# Fitting a minibinder to a surface of charges and loops

Charged side chains on a protein surface are already well served by water. A binder that covers them has to offer good replacement partners, while also fitting the nonpolar patches in between. That is the problem at this site on a metazoan metallo-beta-lactamase domain-containing protein 1-like, where acidic, basic and hydrophobic residues mingle, many of them on loops.

Target sequence: MRALMTSCDVIGTMADVFVLRDGYGHEDETGTYRANCTISLIKCPAMKINVLVDTGSPWDRDFLVAKLTEHCLTPDDVTHVVGTHGHVDHIGNLNLFTSATHIVSHDIVSRGDRYTLHDFRLDNPYRIAESPRIDVIPTPGHTGRDVSVLVRAHDEENVLIAGDLFENERDLTDEKLWKDNSECPEIQAESRRRVLEFADWIIPGHGRKFRVVKK

Starting binder, 94 residues long: GREMTLDQIVMYLREAFRDDAEFSKALSEWEFRHRHRSRSSSSSSSSSVSAFLDDEFEDLMDLYGSSSSASSSAAASLRSRVRRLLEELLEQEQ

Modelled complex:
Amino acid sequence: MRALMTSCDVIGTMADVFVLRDGYGHEDETGTYRANCTISLIKCPAMKINVLVDTGSPWDRDFLVAKLTEHCLTPDDVTHVVGTHGHVDHIGNLNLFTSATHIVSHDIVSRGDRYTLHDFRLDNPYRIAESPRIDVIPTPGHTGRDVSVLVRAHDEENVLIAGDLFENERDLTDEKLWKDNSECPEIQAESRRRVLEFADWIIPGHGRKFRVVKK
Amino acid sequence: GREMTLDQIVMYLREAFRDDAEFSKALSEWEFRHRHRSRSSSSSSSSSVSAFLDDEFEDLMDLYGSSSSASSSAAASLRSRVRRLLEELLEQEQ
């Protein structure tokens, strides 16, 4: 059945979520901590919307441009850039996207220097697109103003591009993996609990996409 | 103790009052107006909750009062709950 759905899939007319790079985080053989964030692209061709969620570190420029080219995009084709939070490995290439609206944490800036006030609440997301639904929602705790991107992909499945709300799939069972990096673990725990109620897939900040198992 | 940053104080306020849209709007407007102060050279906030109570609480509550349609009783109740939370946070700093 799914093979027929794949061959009949109308990906070009709906929002498609691509992971351009799986993030990682680990200690290498010399004891040095090494990390890169997950970089995600949402394409909505019918609306001419292209959303990049997190931009990697400053050393990722050429990689990022190459990945966008593989998707037939230049930096100027990116309409929205979302930085889930302001750590260097997530916001390292904002400057490439001078045609985009930038949403970094709760900062919304367009056309170079125009700030927009938005009161981020779960019941008041910053909506990038209505149909298909692409929302920036508040998921605080890792830092004070983290956001995640919620995408309603392919008929009712919710994909959450979570930044460091979730480090990787293992942090579901080994809480030290996320608590040790949290500015406020109790608030992050509530943010995690809330999104697990409605997300079907999590794209974490430093790992592979994983499915949410409902209770 | 550990001193809280302004960002942490705001995070706690936003979480505790997440279901009060009028307060949330006031808090967001307050942040928008003062965001450069939270990132600037304000290194003198060594007791950040105490400084917030002294310097920012009244401005925040004024923003709430000017934009809120709540009754004066409901507004006074909210003010008291916000102050109580800040006093609890101050206690955690110590």

All structures here, and the effects of all sequence changes, are inferred by computation rather than measured.

The binder meets the target with its first two helices. Helix 1 lies against the target's Pro140, Gly144, Cys184 and Ile187, with charged partners around them. Helix 2 runs from the target's Asp119 past Leu117 and Tyr115 to Asp107. Every swap is in the binder, and every design is made from, and compared with, the best design so far.

## Around the target's Asp119 and Glu183

What is modeled first is Gln8 to Gly, Ala21 to Arg and Ser24 to Ala, and together they appear to impair binding severely. Originally, Gln8 hydrogen-bonds to the backbone of the target's Glu183, Ser24 hydrogen-bonds to its Asp119, and Ala21 only grazes its Asp119 and Arg121. The variant has no reliable placement, so its contacts cannot be read. Lost hydrogen bonds, a helix loosened by glycine or a new positive charge near the target's Arg121 could each contribute.

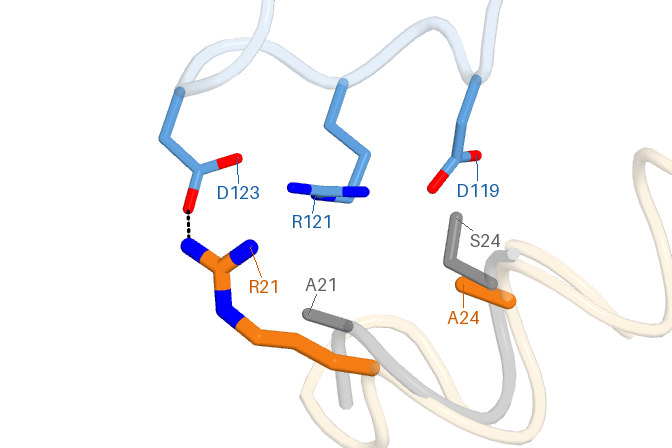
Ser24 to Ala and Ala21 to Arg near the target's Asp119, Arg121 and Asp123, with old side chains gray, new ones orange and target residues blue. Throughout, dashed lines are the polar contacts of just the one model drawn; the text follows the consensus of the predictions, so the two can differ.

Applied alone, Ser24 to Trp is predicted to be highly detrimental to binding. Serine rests against the target's Arg121 while bonding to Asp119. Tryptophan lies against the target's Phe120 and Arg121 but gives up that bond, and contacts shift along helix 1 as well. A small hydroxyl beside the carboxylate seems to be worth more than a large ring.

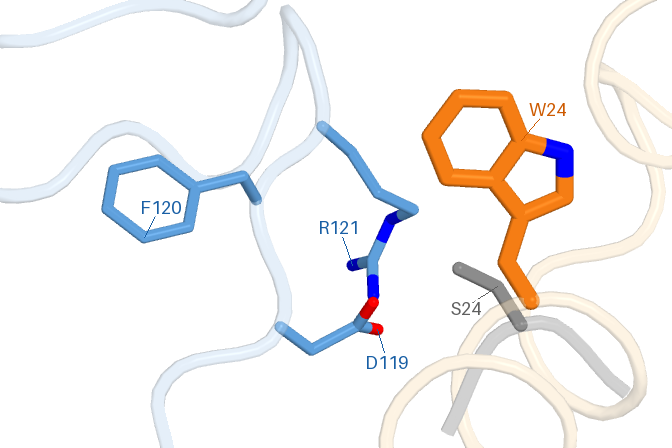
Ser24 to Trp, with the target's Asp119, Phe120 and Arg121.

Carrying Gln8 to Met, the modeled complex appears about as stable as the best design so far. Methionine hardly reaches the target's Glu183, and the glutamine's hydrogen bond disappears. However, the binder's Arg2 now bonds to the backbone of that same residue, which may compensate. Gln8 stays.

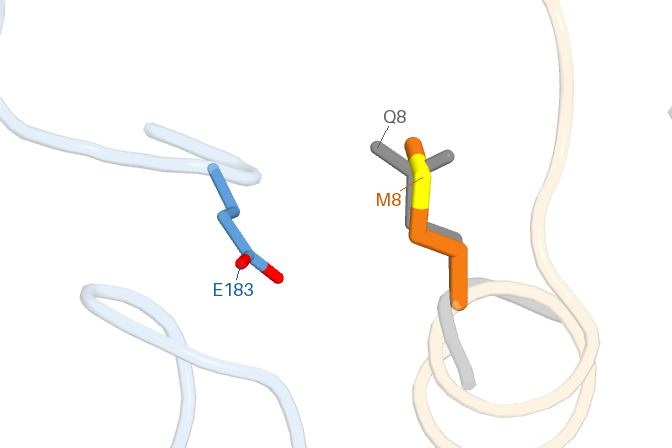
Gln8 to Met, with the target's Glu183.

## Helix 1 and the surroundings of the target's Ile187

Checked computationally, Met11 to Val looks like a downgrade. The long, flexible methionine touches the target's Pro140, Gly144, Cys184 and Ile187. Valine keeps the first three but falls short of Ile187, and the binder's neighboring Tyr12 loses its contact with the target's Cys184. This nonpolar patch probably needs a side chain with reach.

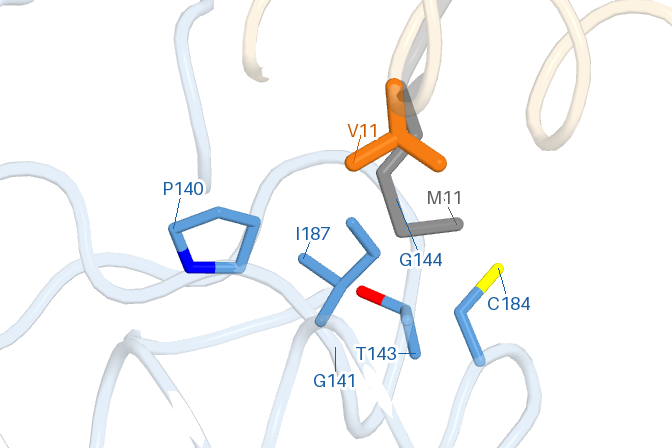
Met11 to Val, with the target's Pro140, Gly141, Thr143, Gly144, Cys184 and Ile187.

The combination of Glu15 to Val, Arg18 to Glu and Glu31 to Asp leaves predicted affinity about as it is. Valine keeps position 15 against the target's Ile187 but gives up the salt bridge to its Arg194. Glu18, in the loop after helix 1, supplies such a bridge where Arg18 had put two positive charges together. Asp31 on helix 2 pairs with the target's Arg145, as Glu31 did. A neutral total can hide opposing effects, so it says little about each swap. The starting binder remains the best design so far.

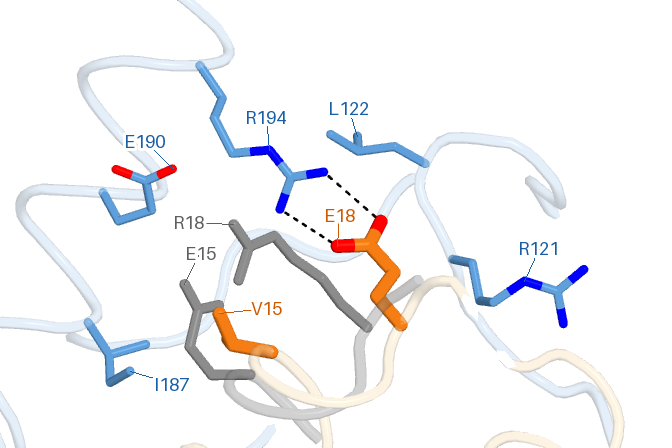
Glu15 to Val and Arg18 to Glu, with the target's Arg121, Leu122, Ile187, Glu190 and Arg194.

## The two helices, from the target's Asp107 to Glu186

Seemingly, the Arg35 to Tyr variant has lower predicted affinity than the best design so far. Arg35, on helix 2, forms a salt bridge with the target's Asp107. Tyrosine merely brushes Asp107 and Tyr115, and the binder's Phe32 also slips off the target's Thr116. The likely cost is a charge pair lost with little packing in return.

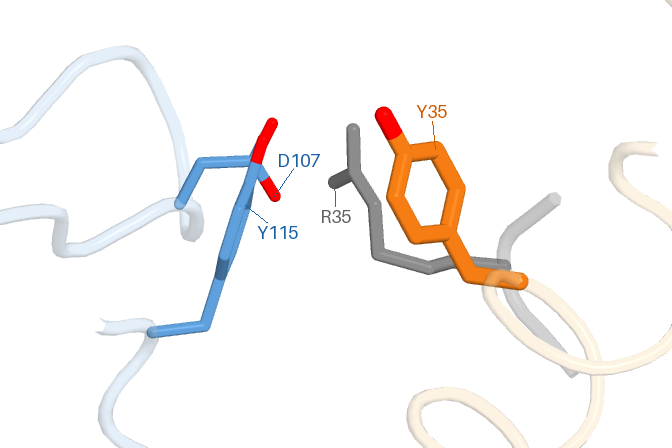
Arg35 to Tyr, with the target's Asp107 and Tyr115.

Modeled next are Tyr12 to Phe, Lys25 to Arg and Phe32 to Met, which appear to impair binding greatly. Tyr12 normally sits against the target's Cys184, Glu186 and Ile187 and hydrogen-bonds to Glu186. Lys25 bonds through its backbone to the target's Asp119, while Phe32 covers the target's Tyr115, Thr116 and Leu117. The swaps look conservative, yet they remove a hydroxyl and an aromatic ring, and no dependable arrangement of the complex emerges. Their individual shares are unknown.

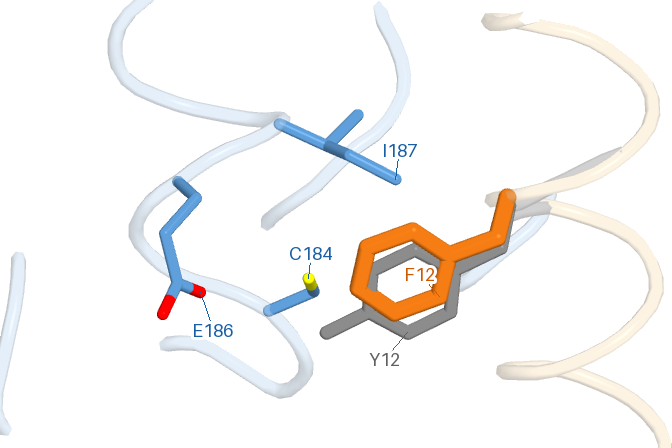
Tyr12 to Phe, with the target's Cys184, Glu186 and Ile187.

In this binder, Val10 to Leu is predicted to be roughly neutral for binding. Val10, on helix 1, only skims the target's Arg145, and leucine finds no lasting partner. Two contacts elsewhere drop out, including the bridge from the binder's Arg35 to the target's Asp107. That bridge alone therefore may not explain the Arg35 to Tyr result. The swap is not kept.

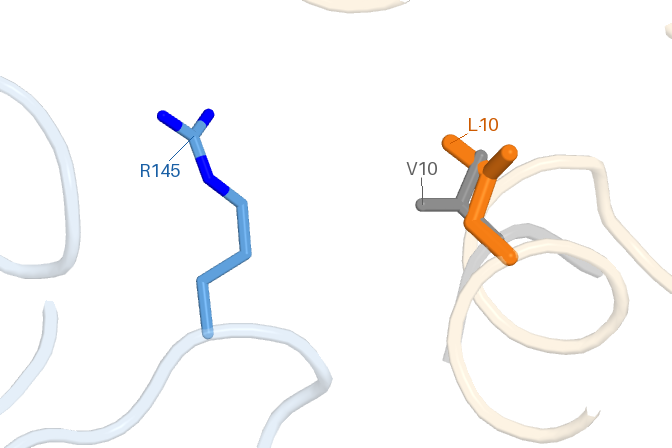
Val10 to Leu, with the target's Arg145.

With Tyr12 to Asp, Glu29 to Ser and Phe32 to Val, the computed complex appears far less stable than the best design so far. No trustworthy binding position is found. All three side chains shrink, which plausibly strips packing from the target's Ile187 at position 12 and from its Leu117 at positions 29 and 32. Aspartate would also bring a negative charge toward the target's Glu186. Again, no single swap can take the blame.

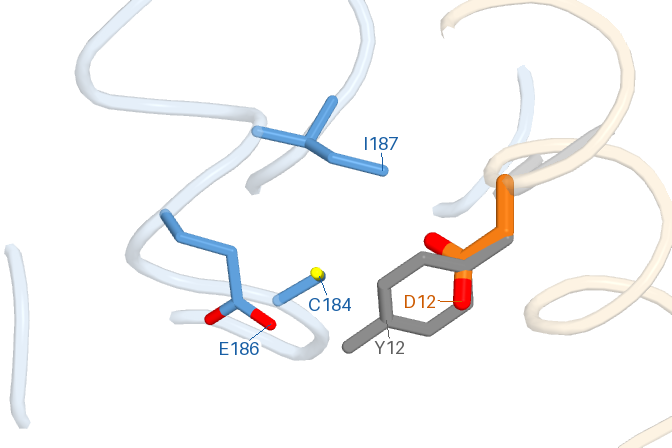
Tyr12 to Asp, laid onto the earlier design's pose, with the target's Cys184, Glu186 and Ile187.

Checked in silico, the set of Val10 to Ile, Ser28 to Thr and Gln92 to Arg looks like an upgrade. On helix 2, threonine preserves serine's hydrogen bond to the target's Asp119 and, with its extra methyl group, also packs against Leu117. On helix 4, Gln92 had no consistent partner, whereas arginine forms a salt bridge with the target's Glu186. Ile10 makes no persistent contact with the target. Either new interaction could help, but the credit belongs to the set. All three swaps are carried forward in the new best design so far.

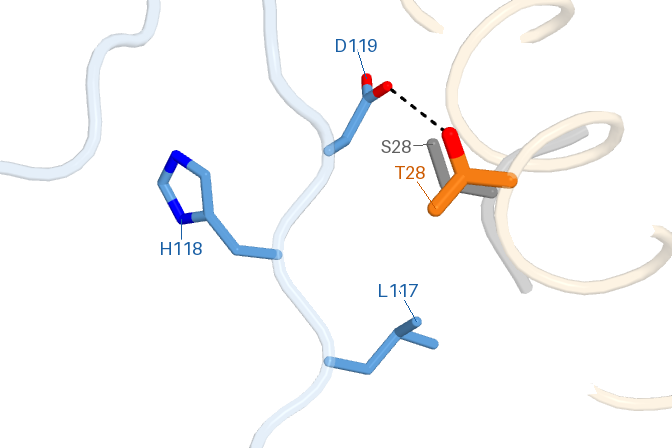
Ser28 to Thr, with the target's Leu117, His118 and Asp119.

## The loop between helices 1 and 2

On its own, Arg18 to Glu weakens predicted affinity for the target. Arg18 lies against the target's Arg194 despite their like charges, and glutamate replaces this with a salt bridge. The contacts do not readily explain the loss. Arginines can stack, and exposed salt bridges often gain little over hydration, so the original packing may be worth more. The earlier neutral design containing Glu18 also removed the charge at position 15, making it a different setting.

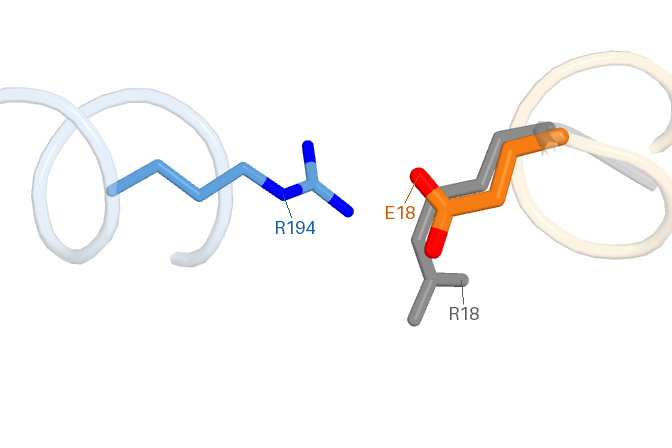
Arg18 to Glu, with the target's Arg194.

The Asp19 to Glu variant's predicted affinity is seemingly about the same as that of the best design so far. Neither side chain holds a contact with the target, so an extra methylene with the same charge probably matters little. The binder's Arg35 stops packing against the target's Arg145, at no evident cost. Asp19 stays.

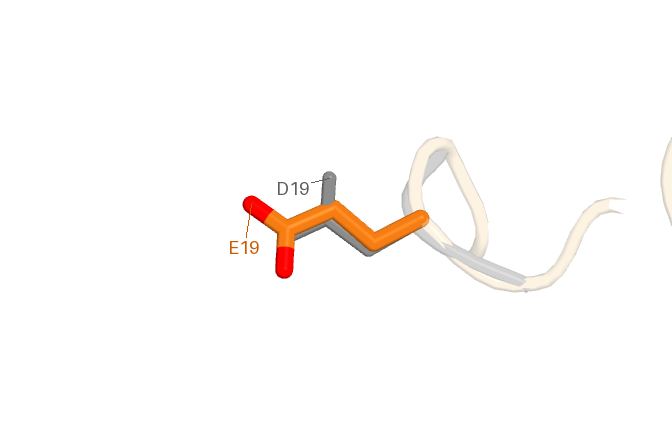
Asp19 to Glu, with no target residue close enough to be drawn.

## The nonpolar patches and the target's Arg145

Modeled together, Met11 to Phe, Lys25 to Arg and His36 to Val appear to impair binding sharply. In the best design so far, Met11 touches the target's Thr143 as well as its earlier partners, while Lys25 and His36 on helix 2 make only glancing contact. The variant cannot be placed with any certainty. A rigid ring may fit poorly where methionine bends, but Lys25 to Arg also appeared in an earlier design that fared far worse, and it cannot be cleared.

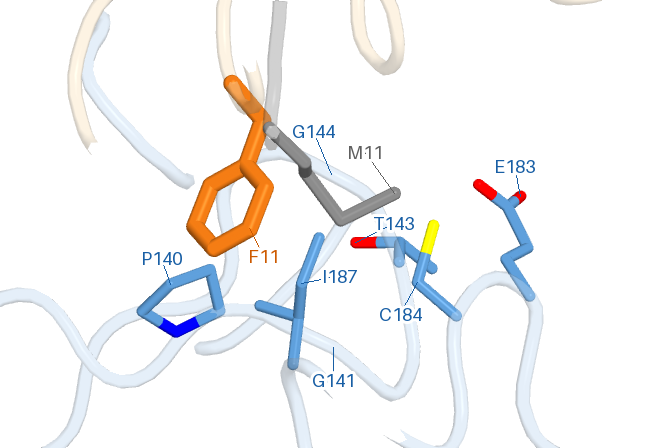
Met11 to Phe, with the target's Pro140, Gly141, Thr143, Gly144, Glu183, Cys184 and Ile187.

Applied by itself, Phe32 to Gly is predicted to be detrimental to binding. The ring packs against the target's Tyr115 and Leu117, whereas glycine scarcely meets Leu117. This isolates a cost at position 32, probably from lost nonpolar contact, though glycine may also loosen the helix.

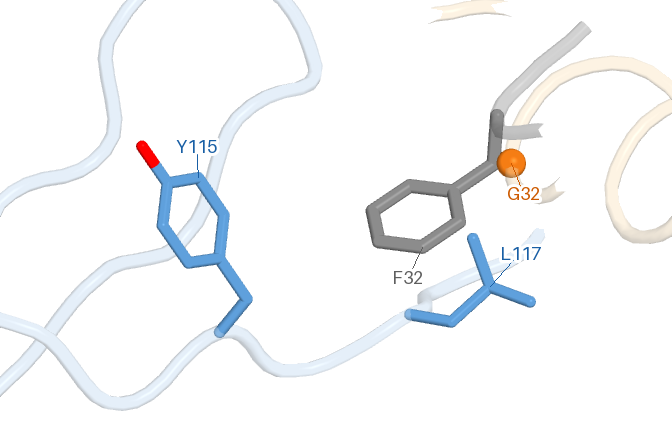
Phe32 to Gly, with the target's Tyr115 and Leu117.

Carrying Glu31 to Asp, the modeled complex appears more stable than the best design so far, and the swap is kept. Both residues form a salt bridge with the target's Arg145, so the contacts alone do not account for the gain. The shorter aspartate may hold the charge in place with less flexibility to lose. In the earlier neutral combination, any benefit could have been masked by the other swaps or depended on residues not yet present.

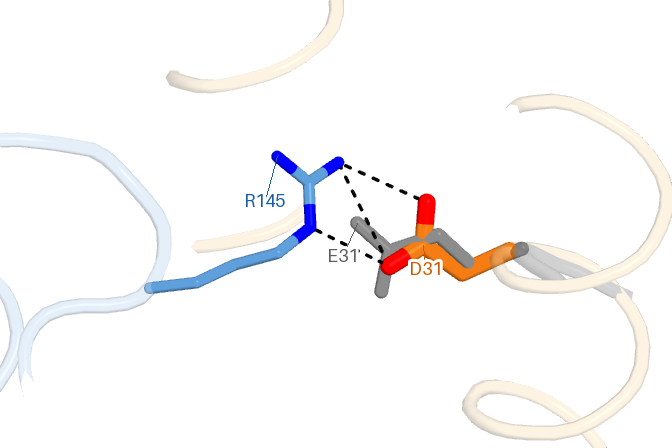
Glu31 to Asp, with the target's Arg145.

## What the target wants from a binder

The best design overall carries Val10 to Ile, Ser28 to Thr, Glu31 to Asp and Gln92 to Arg. Its interface is confidently modeled, and it is predicted to bind better than the starting binder.

Final sequence: GREMTLDQIIMYLREAFRDDAEFSKALTEWDFRHRHRSRSSSSSSSSSVSAFLDDEFEDLMDLYGSSSSASSSAAASLRSRVRRLLEELLEREQ

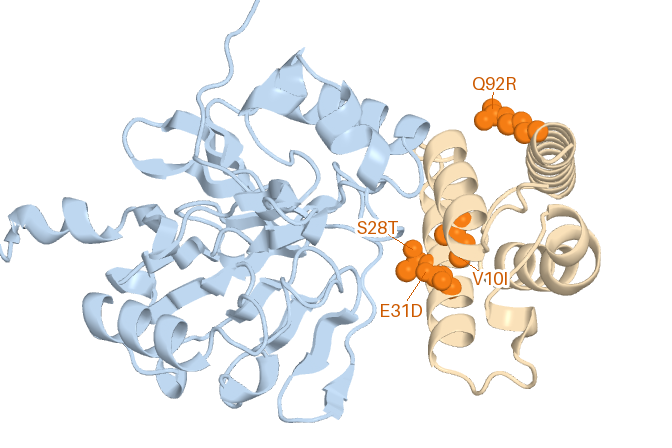
The whole final complex, with the target pale blue, the binder pale orange and side chains that differ from the start as orange spheres.

The predictions favor two nonpolar anchors: a long, flexible Met11 reaching from the target's Pro140 to Ile187, and an aromatic Phe32 against its Tyr115 and Leu117. Tyr12 combines packing with a hydrogen bond to the target's Glu186, although it was never changed alone.

Around these anchors, the favored design offers the target's Asp119 small hydroxyl side chains at positions 24 and 28, plus a salt bridge from Arg14. It pairs Asp7 and Asp31 with the target's Arg145, Glu15 with its Arg194, Arg35 with its Asp107 and Arg92 with its Glu186. Of these pairings, only those at positions 31 and 35 were probed by single swaps. Positions 8, 10 and 19 tolerate the single swaps tried.

The predictions argue against shortening the anchors, putting a bulky ring at position 24 or replacing Arg35 with tyrosine. They also favor keeping Arg18 over an isolated change to glutamate, even though it lies beside the target's Arg194.